User: What surface does this nanobody cover on its target, a DUF721 domain-containing protein from a Chloroflexota bacterium?

Target: MGAGDRPSRSFAVEEAASALQRALLTCIGPGAAEQIALAQARLAWQEVTTEAGLARGPLHSRLTRISNGAARIEASDSMLAGELRLRADALAWAANRRMEDRPGASLRITSLTIVVGRGDRSGSL

Starting binder: QLQLVESGGGLVQAGGSMRLSCAASRNTFFREMGWHRQAPGKQRELVAKIDFDEIDYADSVKGRFTISRDNTKNTVYLQMNSLKVEDTAVYYCAAEGLFNGAYYWGQGTQVTVSS

In silico complex, binder last:
């Protein structure tokens, strides 16, 4: 049960953690902050594609970079690429929602550029 | 098997405020989440909904009710201010799954506004 209008202890802890994260990112420089933001976006992408049923068996995809909101996605094969394109708006929206309130998750996805990569069936397990 | 669970209903005096909450039993994404109500002897009607980031309200509640959602908790809220006796109804949470398109209903929570 939440405390109605009053911020809960978990809300106050989350705000303090965000402030600490911003301070640490300032101290370690903008290159590290960008790497952390990309890692958060890659995590969100993995979570969303798993929930959408698009990360199973040999099917996988990975977010390789984001530039001006355009996320580059490498899909394991052309069939998955087609499914990702069909659901692109829903997937991007869900990934952005997953990143809300996460420390260091400063990137947002406004579009997907989906390519078929070489796939790494031998190296990812 | 996904369930929507409403909470926050009860008795309130006219002019008062009440906040309803609705949470999903599993961590999933919804395209649309919203509230409907059914007053005694009347048909169920839309009160408010959020479709992606677009919000829509019934005319009878505009300016008094505010819908919001917390996507990290799969929860939708309805803040009801300046309540009137006419707002007395069973309030139902409803949601549409983002990836499967399925539509879900909660079991409802009673809101009673006394004069």
């Amino acid at each position: 049960m939440g405390a109605g209008d009053r911020p809960s202890r978990s809300f106050a802890v989350e705000e303090a953690a965000s402030a600490l994260q911003r301070a640490l990112l300032t101290c370690i420089g903008p290159g590290a902050a960008e790497q952390i933001a990309l890692a958060q976006a890659r995590l969100a992408w993995q979570e969303v594609t798993t929930e959408a049923g698009l990360a199973r068996g040999p099917l996988h995809s990975r977010l390789t970079r984001i530039s001006n909101g355009a996320a580059r996605i490498e899909a394991s094969d052309s069939m998955l690429a087609g499914e990702l394109r069909l659901r692109a708006d829903a997937l991007a929206w869900a990934a952005n929602r997953r990143m809300e309130d996460r420390p260091g998750a400063s990137l947002r996805i406004t579009s997907l550029t989906i390519v078929v990569g070489r796939g790494d069936r031998s190296g990812s397990l | 098997q996904l369930q929507l669970v409403e909470s926050g209903g009860g008795l309130v005096q006219a002019g008062g405020s009440m906040r309803l909450s609705c949470a999903a039993s599993r961590n999933t994404f919804f395209r649309e989440m919203g509230w409907h109500r059914q007053a005694p002897g009347k048909q169920r009607e839309l009160v408010a909904k959020i479709d992606f980031d677009e919000i829509d309200y019934a005319d009878s509640v505009k300016g008094r009710f505010t819908i919001s959602r917390d996507n990290t908790k799969n929860t939708v809220y309805l803040q009801m201010n300046s309540l009137k006796v006419e707002d007395t109804a069973v309030y139902y949470c409803a949601a549409e799954g983002l990836f499967n398109g399925a539509y879900y209903w909660g079991q409802g929570t009673q809101v009673t506004v006394s004069s």

Model: A mostly helical patch, where target Val48, Ala52, Ala90, Leu91, Trp93 and Ala94 offer nonpolar surface beside charged Glu51, Arg97 and Arg98. All structures and binding changes here are computed predictions, not measurements. Numbering runs sequentially along each chain, without an antibody scheme. Swaps are always in the binder, and each mutant builds on the current lead, initially the starting design.

User: Binder Thr28 in CDR1 hydrogen-bonds to target Glu51, and Phe52 in CDR2 rests against target Trp93. Does p.Thr28Ile + p.Phe52Arg lose or gain affinity?

Model: It loses a great deal of predicted affinity. No reliable binding position emerges, so the contacts cannot say which swap is responsible.

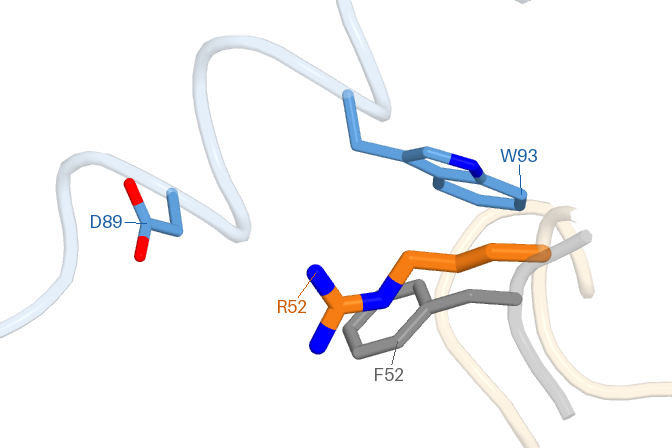
The p.Phe52Arg swap overlaid on the earlier pose, with the old side chain gray, the new one orange, and target Asp89 and Trp93 blue. Only one of the repeated predictions is pictured each time, with dashes for its possible hydrogen bonds; only those that persist from model to model count as bonds in the text.

User: Weaker or stronger: p.Phe52Ile alone, replacing that ring against target Trp93?

Model: Weaker, in the prediction, and the placement is uncertain. Branched isoleucine may match the flat tryptophan less well than phenylalanine does.

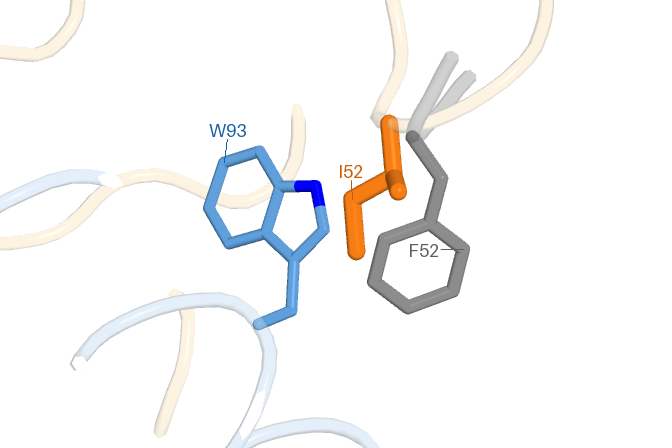
The p.Phe52Ile swap beside target Trp93.

User: Binder Thr28 and the Phe29 backbone hydrogen-bond to target Glu51, and Phe29 contacts target Val48, Glu51, Ala94 and Arg98. True or false: p.Thr28Ser + p.Phe29Val changes binding very little.

Model: False; predicted binding deteriorates, leaving no dependable pose. Valine may be too small for the space, though its effect cannot be separated from serine's.

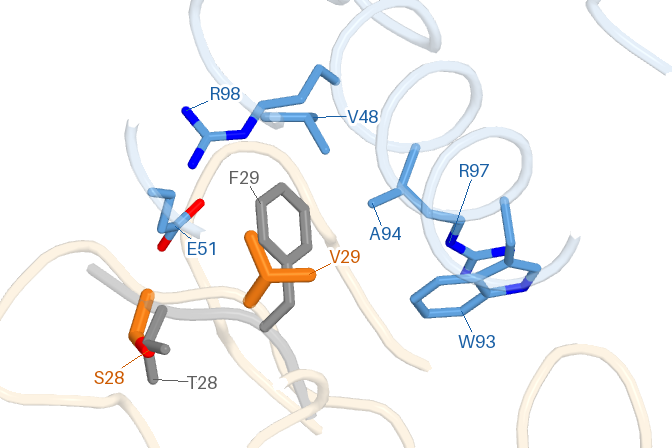
The p.Thr28Ser + p.Phe29Val swaps near target Val48, Glu51, Ala94 and Arg98.

User: Binder Asn100 in CDR3 has no steady target contact. Before I order p.Asn100Ser, does it hurt binding?

Model: No, it is predicted to be essentially neutral. Serine finds no lasting partner either, which probably explains it.

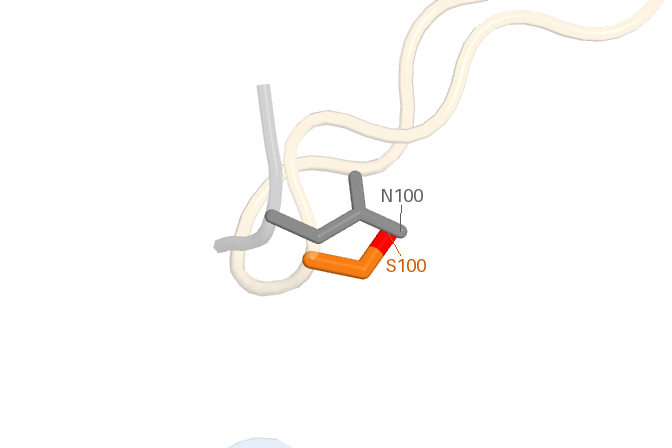
The p.Asn100Ser swap, with no target residue close enough to draw.

User: Binder Phe30 in CDR1 only grazes target Trp93. Does p.Phe30Val gain or lose affinity?

Model: It loses predicted affinity, and the pose becomes uncertain. So faint a contact hardly explains that; perhaps a larger side chain supports the loop.

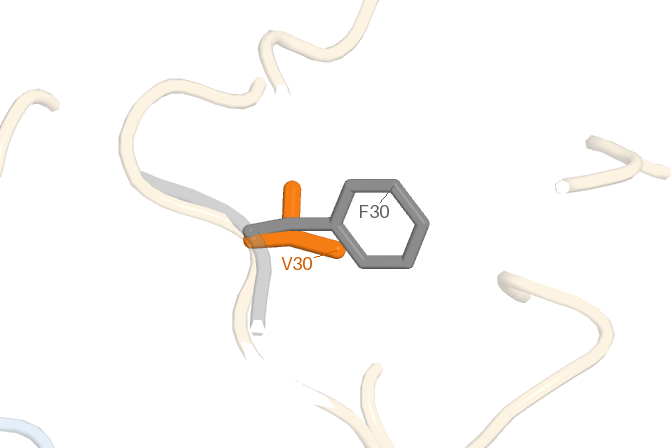
The p.Phe30Val swap, with no target residue in drawing range.

User: Binder Phe29 lies against target Val48, Glu51, Ala94 and Arg98, while Glu32, also in CDR1, has no steady partner. Weaker or stronger: p.Phe29Ile + p.Glu32Tyr?

Model: Stronger, as modelled, so this becomes the current lead. Ile29 keeps the backbone bond to target Glu51 and all that packing except Val48, while Tyr32 makes no stable contact. Binder Asp53 now meets target Trp93, binder Phe99 reaches target Ala94, and framework Asn71 hydrogen-bonds to target Glu100, although binder Thr28 loses its hydrogen bond. The interface seems to resettle, and neither swap can take sole credit.

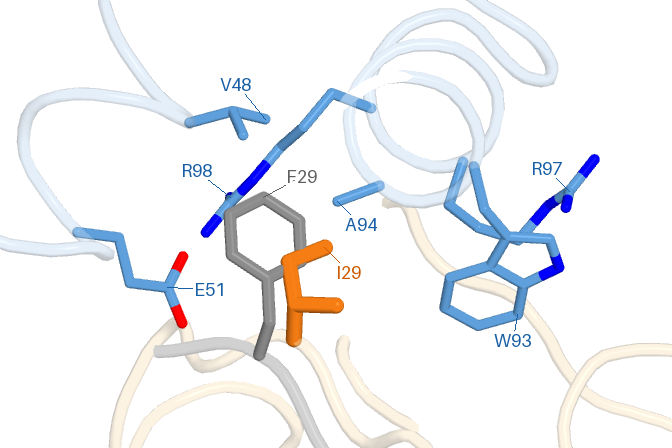
The p.Phe29Ile swap among target Val48, Glu51, Ala94 and Arg98.

User: Binder Asn27 in CDR1 hydrogen-bonds to target Arg98, and Phe99 in CDR3 nestles among target Val48, Glu51, Ala52, Leu91 and Ala94. True or false: p.Asn27Trp + p.Phe99Val makes little difference.

Model: False; predicted binding deteriorates sharply, with no trustworthy pose. Valine probably underfills the largely nonpolar patch, and tryptophan may disrupt the hydrogen bonding.

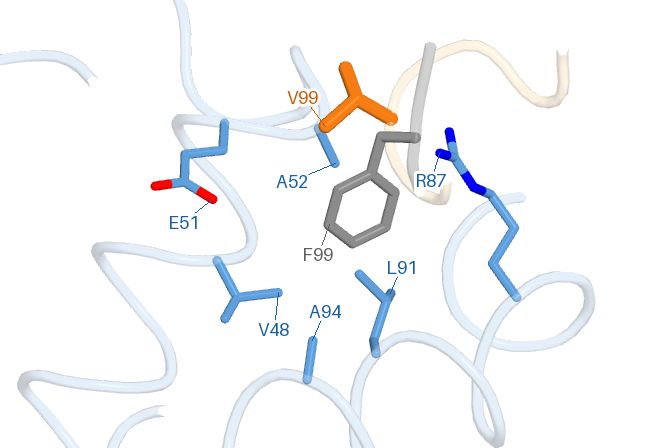
The p.Phe99Val swap facing target Val48, Ala52, Leu91 and Ala94.

User: Binder Ile29 contacts target Glu51, Ala94 and Arg98, and Phe30 brushes target Trp93. Asp53 in CDR2 hydrogen-bonds to that tryptophan and forms a salt bridge with target Arg97. Would p.Ile29Glu + p.Phe30Met + p.Asp53Phe hurt?

Model: Yes, predicted binding suffers badly, and the binder cannot be placed reliably. Plausible causes are an acid beside target Glu51 and removal of the salt bridge, but no swap is isolated.

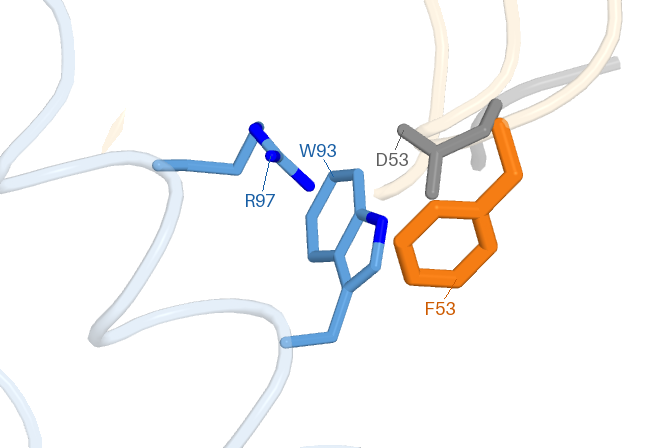
The p.Asp53Phe swap overlaid on the earlier pose, with target Trp93 and Arg97.

User: Binder Thr28 now only skims target Glu51 and Arg98. Does p.Thr28Ile lose or gain affinity?

Model: It gains predicted affinity and joins the current lead. Ile28 presses against target Glu51, plausibly using the nonpolar stem that even a charged side chain offers.

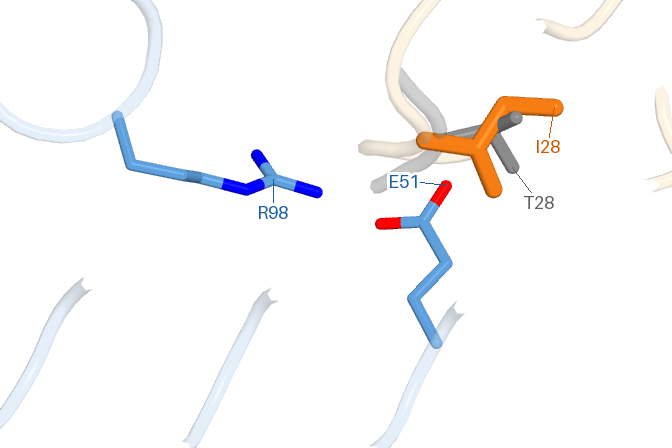
The p.Thr28Ile swap beside target Glu51 and Arg98.

User: Weaker or stronger: p.Phe30Leu, where the ring just grazes target Trp93?

Model: Neither, by prediction, so Phe30 stays. Leucine touches just as lightly, and may supply bulk for the loop that valine lacks.

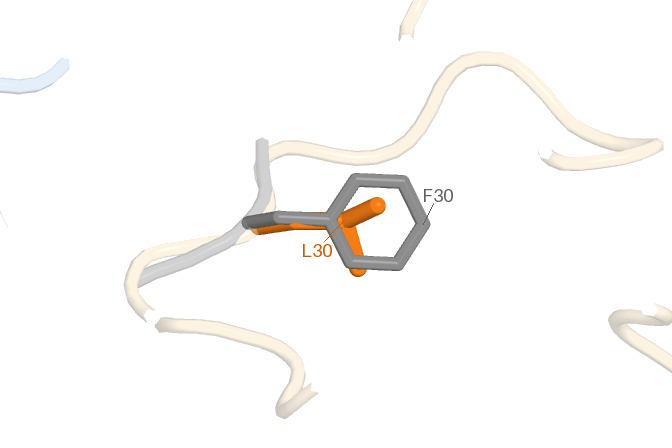
The p.Phe30Leu swap, with no target residue near enough to show.

User: Binder Asn100 still lacks a steady partner. True or false: p.Asn100Ser changes little in this lead.

Model: True, as modelled. Serine also stays unengaged, and the swap is not kept.

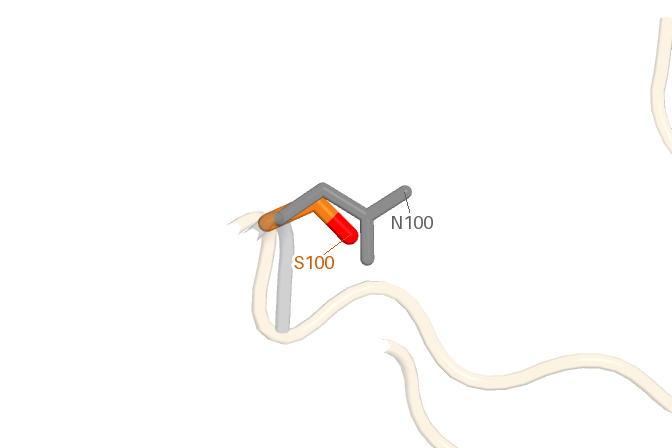
The p.Asn100Ser swap, with no target residue in drawing range.

User: Binder Phe30 brushes target Trp93, Phe52 leans on it, and Gly97 in CDR3 has no stable contact. Before I order p.Phe30Leu + p.Phe52Arg + p.Gly97Ile, does it hurt?

Model: No, it helps predicted binding, and all three enter the current lead. Arg52 forms a salt bridge with target Asp89 and lies against target Ala90 and Trp93. Leu30 remains marginal, and Ile97 has no steady partner. Arginine's long stem and charged tip seem to suit this site, but the credit cannot be assigned. Ile28 and Arg52 together fare very poorly in the starting design, so the surrounding sequence apparently matters.

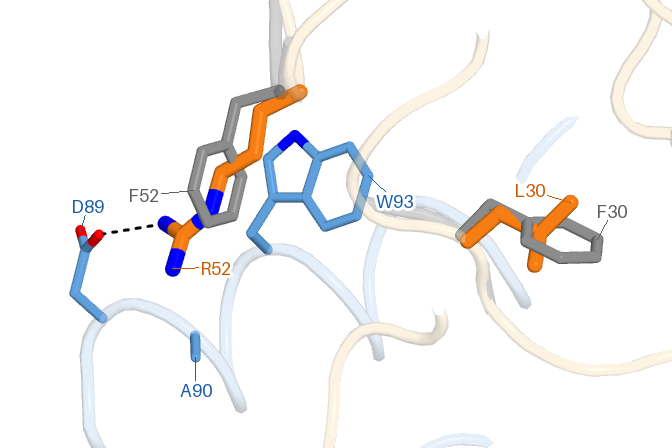
The p.Phe30Leu + p.Phe52Arg swaps with target Asp89, Ala90 and Trp93.

User: Binder Asn27 hydrogen-bonds to target Arg98. Ile29 bonds through its backbone to target Glu51 and also contacts target Trp93, Ala94 and Arg98. Does p.Asn27Val + p.Ile29Pro gain or lose affinity?

Model: It loses heavily in the prediction, with no convincing pose. Valine has no polar side chain and proline no backbone NH, so either could break the loop's hydrogen bonds.

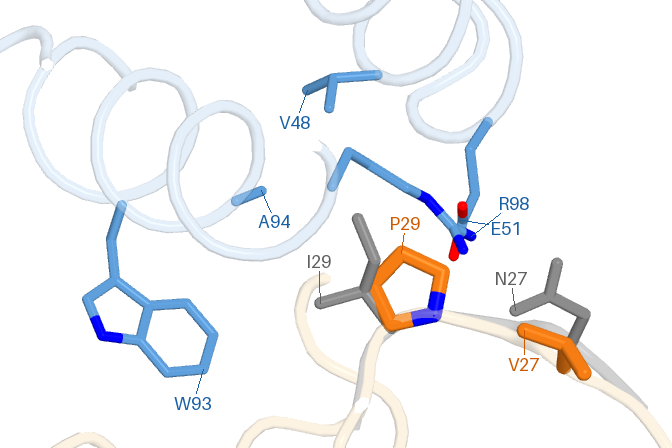
The p.Asn27Val + p.Ile29Pro swaps overlaid on the earlier pose, near target Glu51, Ala94 and Arg98.

User: Binder Arg52 engages target Asp89, Ala90 and Trp93. Weaker or stronger: p.Arg52Gly?

Model: Far weaker, as predicted. Glycine retains only a faint touch on target Trp93. This single swap shows that the side chain matters here, probably through both charge pairing and packing.

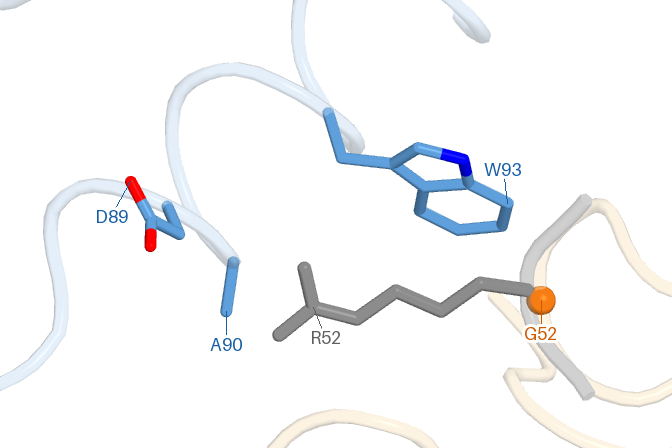
The p.Arg52Gly swap beside target Asp89, Ala90 and Trp93.

User: Binder Asp53 holds target Trp93 and Arg97, and Phe99 covers the patch around target Val48 and Leu91. True or false: p.Asp53Gly + p.Phe99Ser changes binding very little.

Model: False; modelled binding deteriorates greatly, and the pose is unresolved. Losing a salt bridge, a large nonpolar group or both could account for it.

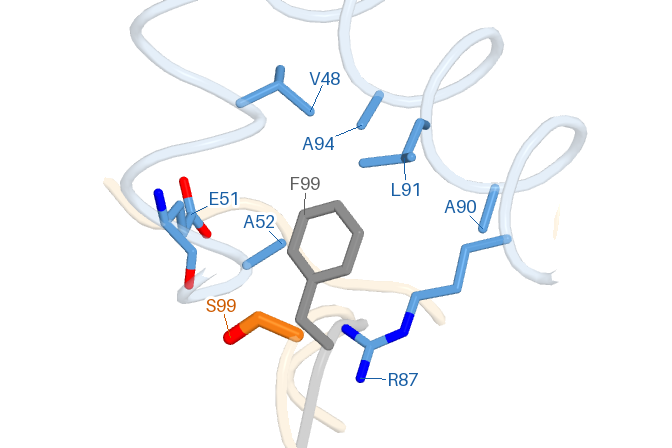
The p.Phe99Ser swap overlaid on the earlier pose, facing target Val48, Ala52, Leu91 and Ala94.

User: Binder Asn27 bonds to target Arg98, and Asp53 to target Trp93 and Arg97. Would p.Asn27Glu + p.Asp53Trp hurt?

Model: Yes, predicted binding suffers severely, without a reliable placement. Glutamate could in principle pair with arginine, but its length may not fit, and tryptophan replaces a compact acid with uncharged bulk.

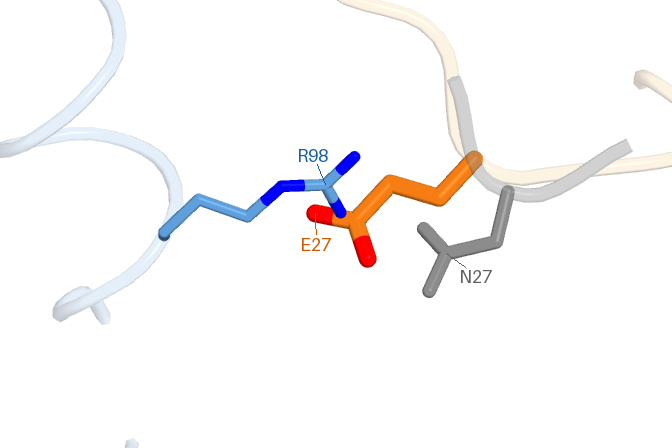
The p.Asn27Glu swap overlaid on the earlier pose, beside target Arg98.

User: With binder Asn100 still making no steady contact, does p.Asn100Ser lose or gain affinity in this lead?

Model: Neither gain nor loss is predicted. Serine again has no lasting partner, and Asn100 stays.

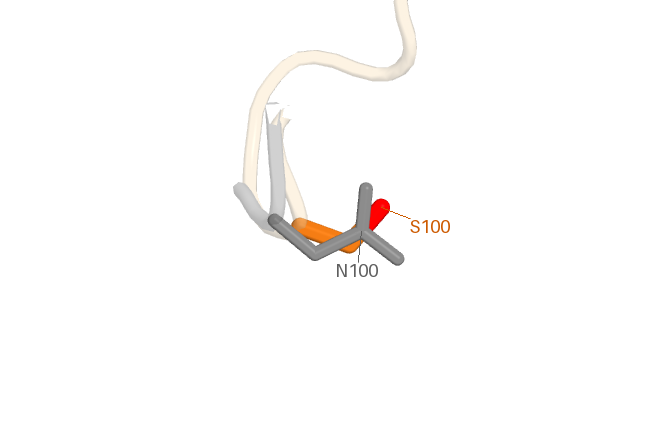
The p.Asn100Ser swap, with no target residue near enough to show.

User: Binder Ile28 rests on target Glu51, Leu30 skims target Trp93, and Arg52 engages target Asp89, Ala90 and Trp93. Weaker or stronger: p.Ile28Val + p.Leu30Phe + p.Arg52Phe?

Model: Weaker, in the prediction. Val28 only grazes target Glu51 and Arg98. Phe52 retains just target Trp93, which Phe30 brushes and binder Ile29 no longer packs against. The missing salt bridge and thinner packing are likelier causes than position 30, where phenylalanine and leucine appear interchangeable.

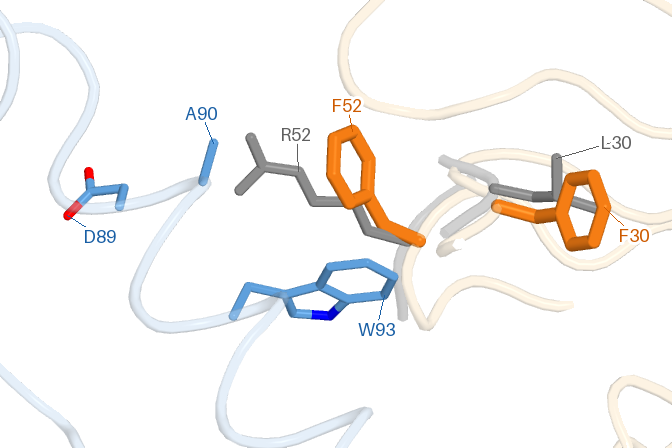
The p.Leu30Phe + p.Arg52Phe swaps with target Asp89, Ala90 and Trp93.

User: Binder Ile29 sits among target Glu51, Trp93, Ala94 and Arg98, Asp53 holds target Trp93 and Arg97, and Leu98 in CDR3 contacts target Ala90 and Trp93. True or false: p.Ile29Arg + p.Asp53Glu + p.Leu98Phe makes little difference.

Model: False; predicted binding falls steeply, and no credible pose remains. All three side chains grow, so crowding is plausible, and Arg29 might repel target Arg98.

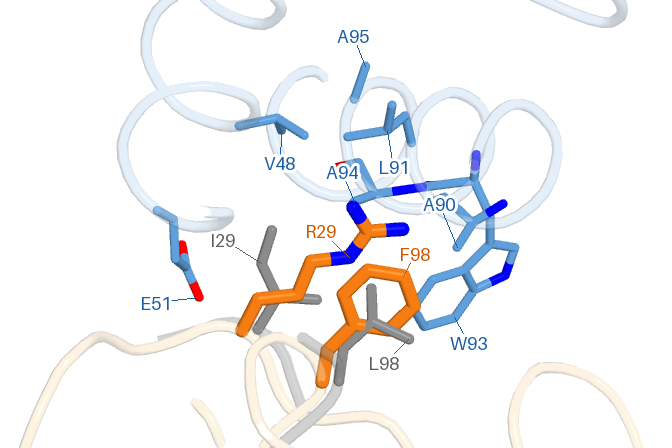
The p.Ile29Arg + p.Leu98Phe swaps overlaid on the earlier pose, near target Glu51, Ala90, Trp93 and Ala94.

User: Which design comes out best overall?

Model: The one carrying p.Thr28Ile + p.Phe29Ile + p.Phe30Leu + p.Glu32Tyr + p.Phe52Arg + p.Gly97Ile. It is predicted to bind far better than the start, with a confidently modelled interface.

Final binder: QLQLVESGGGLVQAGGSMRLSCAASRNIILRYMGWHRQAPGKQRELVAKIDRDEIDYADSVKGRFTISRDNTKNTVYLQMNSLKVEDTAVYYCAAEILFNGAYYWGQGTQVTVSS

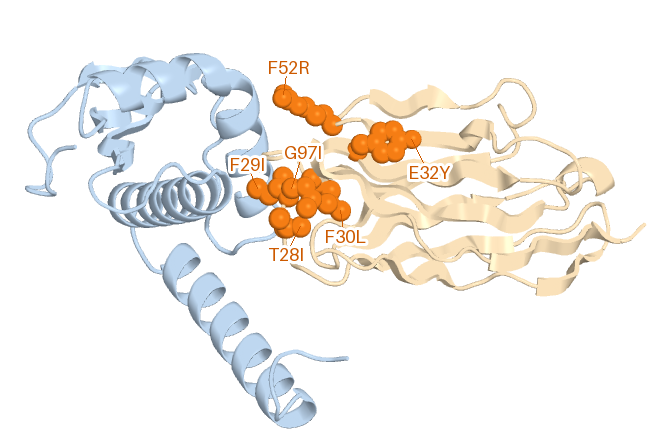
The whole final complex, with the target pale blue, the binder pale orange and side chains that differ from the start as orange spheres.

User: What does this target want from a binder?

Model: In CDR1, the predictions favor Asn27 hydrogen-bonding to target Arg98, and isoleucines at 28 and 29 against target Glu51, with the backbone at 29 free to bond. In CDR2 they favor complementary charges around target Trp93: Arg52 for target Asp89, at least in the final sequence, and Asp53 for target Arg97. In CDR3 they favor nonpolar bulk, with Leu98 on target Ala90 and Trp93, and Phe99 over target Val48, Ala52, Leu91 and Ala94. Framework Asn71 and Thr72 add contacts with target loop residues Glu100 and Asp101.

Binder position 100 accepts asparagine or serine, and 30 accepts phenylalanine or leucine. The predictions argue against valine at 30 and isoleucine or glycine at 52. On the evidence of combined swaps only, they also discourage charge or proline at 29, replacing Asn27 or Asp53, and shrinking Phe99.